The starting design is a 67-residue helical minibinder set against a WG repeat-containing protein from Paenibacillus. Its third helix lies across the target's strands and loops, while its second helix and C-terminal tail add contacts along one side.

Target sequence: SMAQPFSEGLAFVERNGVTFYINKKGTKVIQGFKAGGLFKGGLAPAGQGQRYGYINTSGRFVIKSKFYWADDFNGELAVISLLVPNSREEIRGYVNRSGAIVWPPASELPNGVTKLQ

Starting design: SLLEELLEIARGPEPVTEERAHRAYRLMRALVRETDDPDAIGSYKQRLYYAKYRYERENGKTFERPN

In silico complex, binder last:
């Protein structure tokens, strides 16, 4: 069993191999993600497999699942990474709260990465 | 095994130093590369989130992805 700290009233937990977010009353409020992070400004990184996006407190993707690694938001930006398919190359970047990659510019991304959008 | 080492960093008694947190990231990447099973991949990434938050709690620092 593992539990992450509460953030904005929700915590990602694993019990008996099952993962979910609970509220402070212990009620399951979001299911269906194998991994997730902390809610910051109403968004948390979450995913089921290889790709991660950002969900709202209702468990719906606001930023659809496309990142290899998705860190918690820090104000208006979050650190993310993209993995080129069939490659060891990992491209680090920043996403804003609307889901736009604000760095690096799309013109500077390797061709394999641009196909993920 | 790589999985046992990742689990030890995520759940073991020893402190999560910066070096061990970086190691956890590299272990997660290695494990993810070796499977197409989304449940396994998700589990490996979940262990990394947990190691990250342990590191941050124990050290008062933000986890930064290595290299």
């Amino acid at each position: 069993s593992m539990a992450q700290p509460f953030s904005e009233g929700l915590a990602f937990v694993e019990r008996n191999g099952v993962t979910f977010y609970i509220n402070k009353k212990g009620t399951k409020v979001i299911q269906g993600f194998k991994a997730g992070g902390l809610f910051k400004g109403g968004l948390a990184p979450a995913g089921q497999g290889q790709r991660y996006g950002y969900i709202n407190t209702s468990g719906r993707f606001v930023i659809k699942s496309k990142f290899y690694w998705a860190d918690d938001f820090n104000g208006e930006l979050a650190v993310i990474s993209l993995l080129v398919p069939n490659s060891r190359e990992e491209i680090r970047g920043y996403v804003n709260r609307s889901g736009a990659i604000v760095w690096p510019p799309a013109s500077e991304l390797p061709n394999g990465v641009t196909k993920l959008q | 095994s790589l999985l046992e080492e990742l689990l030890e960093i995520a759940r073991g008694p020893e402190p999560v130093t910066e070096e061990r947190a970086h190691r956890a990231y590299r272990l997660m990447r290695a494990l993810v590369r070796e499977t197409d099973d989304p449940d396994a991949i998700g589990s490996y990434k979940q262990r990394l989130y947990y190691a990250k938050y342990r590191y941050e709690r124990e050290n008062g620092k933000t986890f930064e992805r290595p290299n």

All structures and outcomes here come from computation, not from experiment. Each candidate edits the running best, initially the starting design, and is compared with it.

What happens with Y53F and R65K? The binder's Y53 packs on target Q4, G37, L38 and D72, hydrogen bonding to D72 and the L38 backbone, while its R65 forms a salt bridge with target E90. The candidate is strongly disfavored by the calculation and has no reliable pose. Phenylalanine lacks the hydroxyl for those hydrogen bonds, a plausible cause, though R65K may contribute.

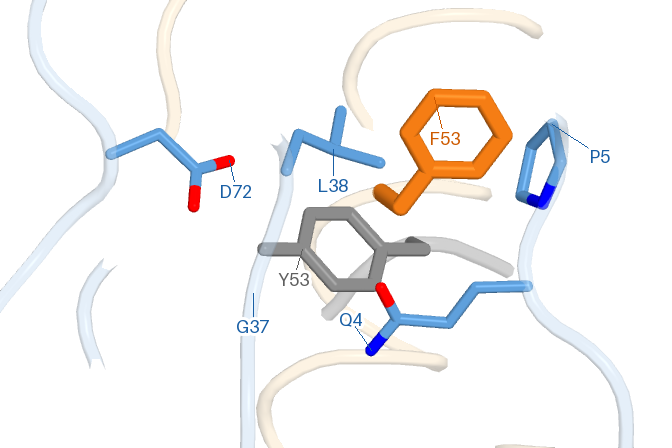
Y53F beside target Q4, P5, G37, L38 and D72, with the old side chain gray, the new one orange and the target's residues blue. Here and below, any dashes link polar atoms that lie close in one sampled model; the text counts only contacts that most of the models share.

How do M28F and F63Y fare? M28 only grazes target Y68, and F63 only grazes target D71. The pair underperforms in silico. F28 remains marginal, Y63 makes no lasting contact, and the binder's K52 loses its salt bridge to D71. These edits apparently disturb the interface without adding to it.

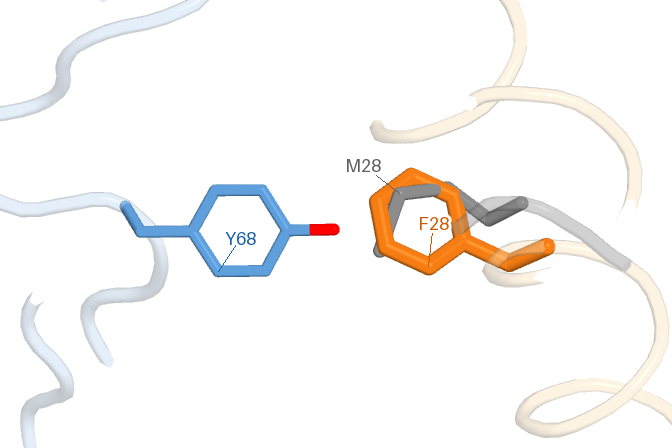
M28F near target Y68.

What about Y25R together with F63Y? Y25, on the second helix, packs on target W69 and hydrogen bonds to E90, and F63 brushes D71. This combination is predicted to be very damaging, with no dependable placement of the binder. F63Y did less harm in the previous pairing, so suspicion falls on the arginine, perhaps because the binder's R29 already puts positive charge nearby.

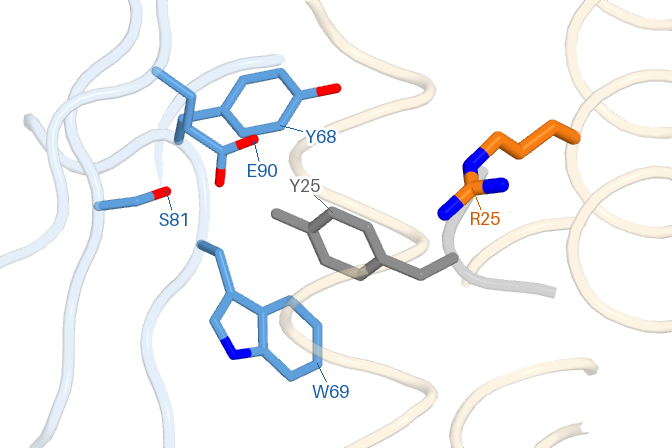
Y25R laid onto the earlier pose, with target Y68, W69, S81 and E90.

Where do Y49V and Y50F lead? Y49 packs on target A35, G36, G37, P45, Y52 and W69 and hydrogen bonds to the A70 backbone, while Y50 rests on target M2 and A3. The candidate is predicted to bind far more weakly. F50 extends its packing to target Q4 and E14, but V49 reaches only W69. Valine is probably too short to fill the space the tyrosine occupied.

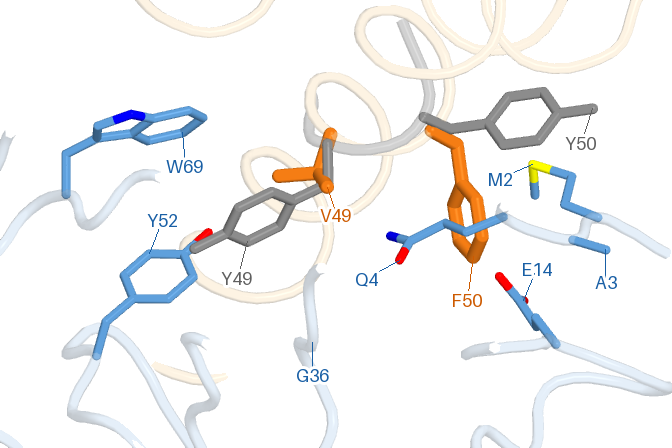
Y49V and Y50F among target M2, A3, Q4, E14, G36, Y52 and W69.

What is the effect of S43N and K52L? S43 hardly meets target K34, whereas K52 packs on W69 and forms salt bridges with D71 and D72. The edits are predicted to be highly deleterious, and the pose becomes uncertain. Leucine cannot pair with the target's aspartates, which seems the likelier problem.

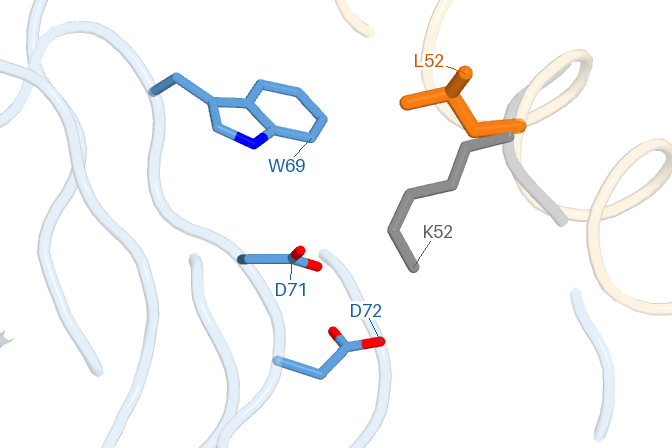
K52L laid onto the earlier pose, with target W69, D71 and D72.

How does P38Q do alongside Y50F? P38 skims target Q48 and G49, and Y50 sits on M2 and A3. The candidate is favored by the calculation and becomes the running best, with both edits carried forward. Q38 hydrogen bonds to the backbone of target Q50, F50 adds packing on Q4, and the binder's D39 gains a salt bridge to target K34. Glutamine offers a hydrogen bond that proline cannot, though either edit could account for the gain. The result also points to Y49V as the earlier liability.

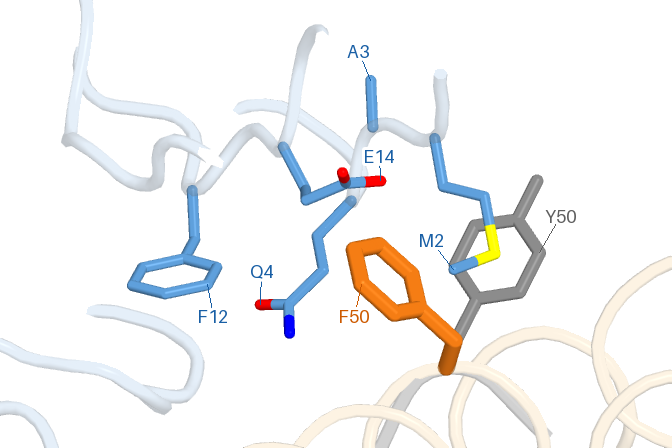
Y50F beside target M2, A3, Q4, F12 and E14.

What follows from K45E and Q46M? K45 hydrogen bonds to the backbones of target Q50 and Y68 and packs on Y52 and Y68, while Q46 lies against target F12, E14 and A35. The candidate underperforms badly in silico, with no trustworthy pose. Lysine can donate hydrogen bonds to backbone carbonyls and glutamate cannot, which may explain the loss.

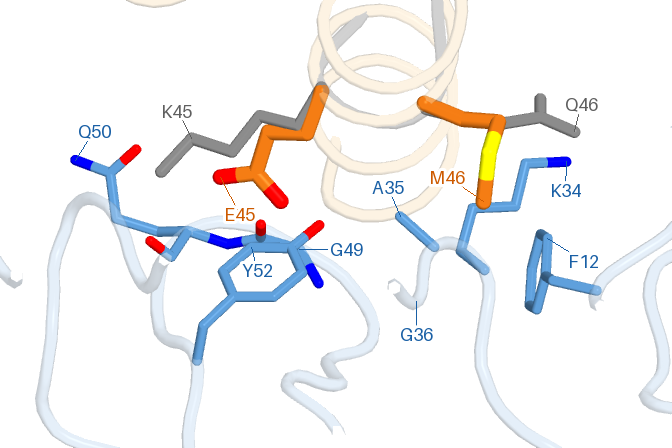
Q46M and K45E laid onto the earlier pose, with target F12, K34, A35, G36, G49, Q50 and Y52.

And R29V with Y49V? R29 contacts target Y68, the R88 backbone and, through a salt bridge, E90. Y49 packs on target A35, P45 and W69 and bonds to the A70 backbone. Much weaker binding is predicted. V29 holds no lasting contact, V49 again touches only W69, and the binder's Y25 and D39 lose their polar links. Since Y49V is already suspect, this says little about R29 alone.

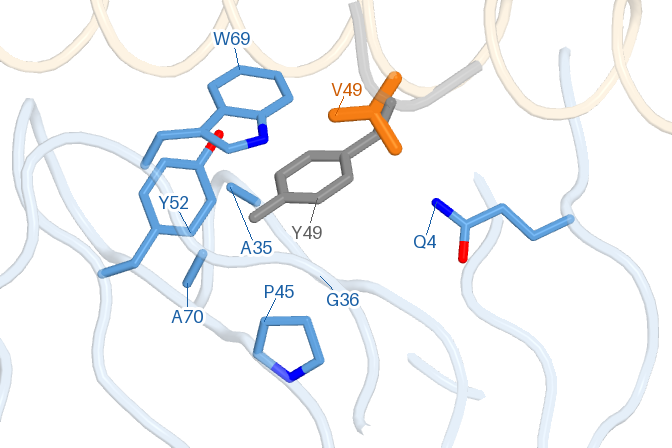
Y49V among target Q4, A35, G36, P45, Y52, W69 and A70.

What do Q38L and K45L do? Both original side chains hydrogen bond to the backbone of target Q50, and K45 also bonds to that of Y68. The calculation heavily disfavors the pair and finds no convincing pose. Leucine side chains cannot hydrogen bond, so those backbone groups are probably left without partners.

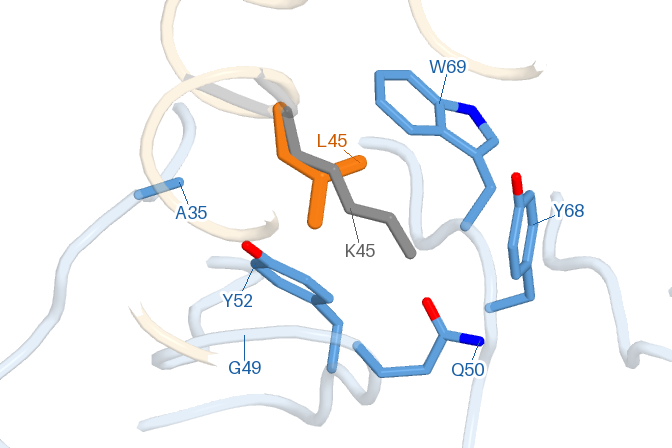
K45L laid onto the earlier pose, with target A35, G49, Q50, Y52, Y68 and W69.

How do D39A and K45E turn out? D39 pairs with target K34, and K45 ties into the Q50 and Y68 backbones. The effect is predicted to be severely damaging, again without a settled pose. A second large loss with K45E strengthens the case for lysine, although alanine also gives up a salt bridge.

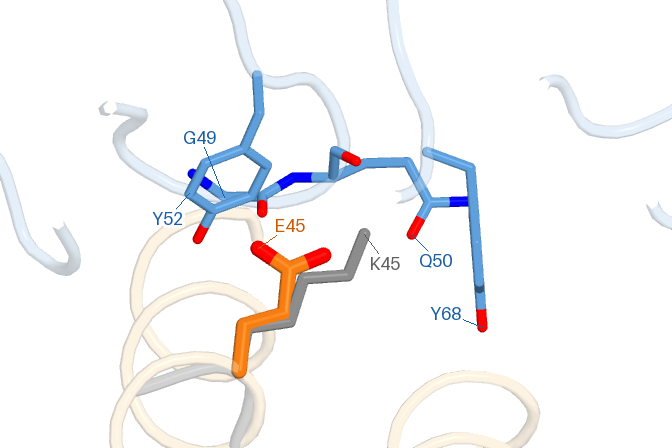
K45E laid onto the earlier pose, with target G49, Q50, Y52 and Y68.

What comes of D39E and F50S? D39 has its salt bridge to target K34, and F50 covers target M2, A3 and Q4. The candidate is predicted to be neutral, and the running best stays. E39 keeps the bridge and adds packing on K34, while S50 only brushes M2. Either the ring at position 50 matters little, or the longer acid compensates for its removal.

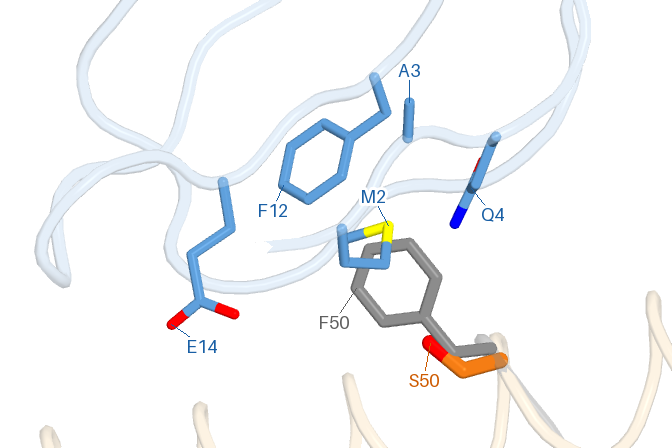
F50S beside target M2, A3, Q4, F12 and E14.

How about Y25D and Y55F? Y25 now contributes a hydrogen bond to target E90, and Y55 has no regular contact with the target. The candidate outperforms the running best by a wide margin in silico and replaces it, carrying both edits forward. Neither new residue steadily touches the target. The binder's R29 even loses its contacts with target Y68, R88 and E90 and ends up near the like-charged R92. The contacts do not explain this gain, and neither edit can be credited alone.

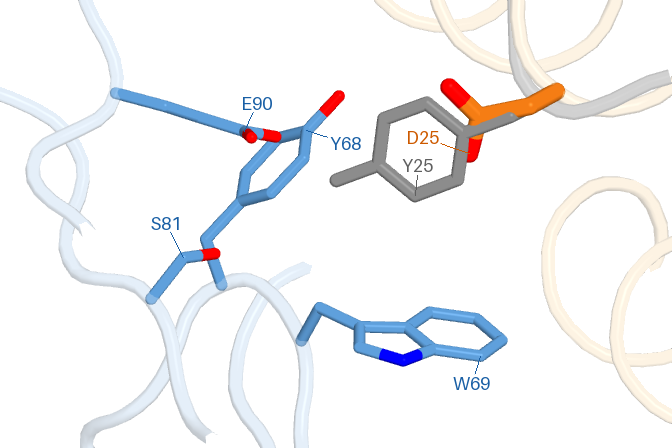
Y25D near target Y68, W69, S81 and E90.

What changes with K45H and R65K? K45 still bonds to the target's Q50 and Y68 backbones, while R65 packs on W69, pairs with E90 and makes a backbone hydrogen bond to R92. The candidate is predicted to bind more weakly. H45 packs on target Y52 and W69 and keeps the Y68 bond but not the one to Q50, and K65 loses the E90 salt bridge. Both replacements are shorter, so lost reach may be the cause.

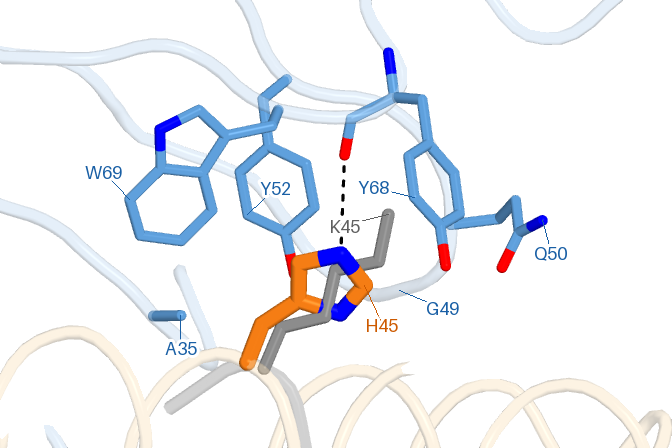
K45H among target A35, G49, Q50, Y52, Y68 and W69.

Where do I41N and Y53N leave the design? I41 packs on target G49 and Q50, and Y53 both packs on and hydrogen bonds to L38 and D72. The edits are predicted to be strongly deleterious, leaving the binder's position in doubt. Asparagine likely offers too little nonpolar surface at 41 and too little length at 53.

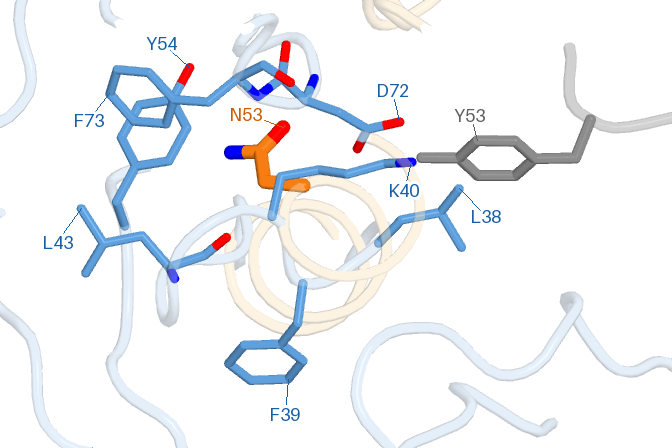
Y53N laid onto the earlier pose, with target L38, F39, K40, L43, Y54, D72 and F73.

What results from K45L and Y49N? K45 links the target's Q50 and Y68 backbones, and Y49 packs on A35, G36 and W69 while bonding to the A70 backbone. The calculation disfavors this candidate sharply. L45 packs on target Q50 and Y52 without hydrogen bonding, and N49 bonds to the G36 backbone but loses the ring's packing. Each seems to do only part of its predecessor's job.

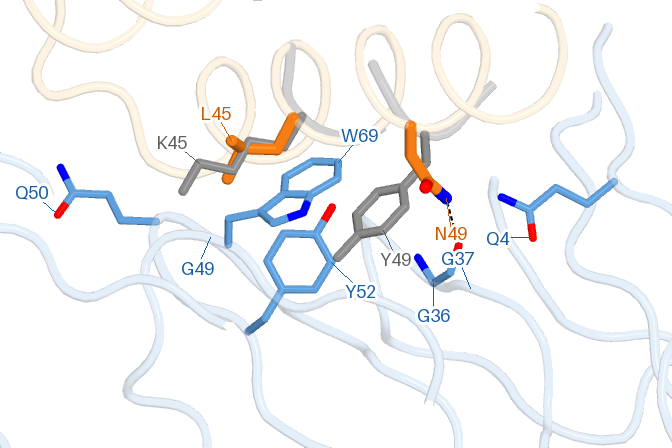
Y49N and K45L among target Q4, G36, G37, Q50, Y52 and W69.

How do Y49E and Y53W perform? Y49 lies against target A35, G36 and W69, and Y53 against Q4, G37, L38 and D72, each hydrogen bonding to the target's backbone. Binding is predicted to be far weaker, and no clear pose emerges. Glutamate would put charge into a largely nonpolar site, and tryptophan is bulkier than tyrosine and lacks its hydroxyl. Either could be responsible.

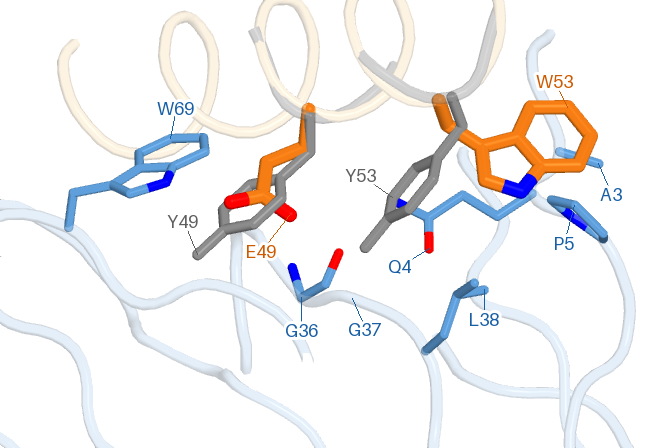
Y53W and Y49E laid onto the earlier pose, with target A3, Q4, P5, G36, G37, L38 and W69.

The best design overall carries Y25D, P38Q, Y50F and Y55F. It far outperforms the starting design in silico, and its interface is predicted with confidence.

Final design: SLLEELLEIARGPEPVTEERAHRADRLMRALVRETDDQDAIGSYKQRLYFAKYRFERENGKTFERPN

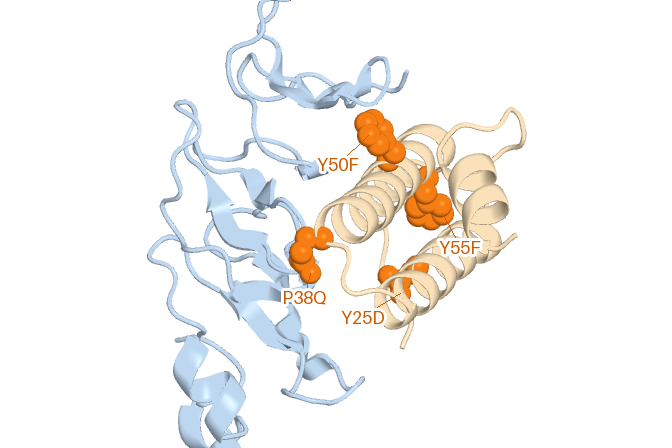
The whole final complex, with the target pale blue, the binder pale orange and the side chains that differ from the start as orange spheres.

The predictions favor an interface carried by the third helix, though every edit was judged in a pair. They point to lysine at 45 to reach the target's Q50 and Y68 backbones, tyrosine at 49 to pack between A35 and W69 and bond to A70, and tyrosine at 53 to bond to L38 and D72. Every candidate that replaced one of these lost ground.

With less certainty, they support glutamine at 38 for the target's Q50 backbone, an acid at 39 for K34, a nonpolar side chain at 41, lysine at 52 for D72 and arginine at 65 for E90. Position 50 appears permissive, and D25 and F55 are best kept together. The predictions advise against acidic or purely nonpolar side chains at 45, small or charged ones at 49, arginine at 25, and treating other aromatics as substitutes for tyrosine at 53.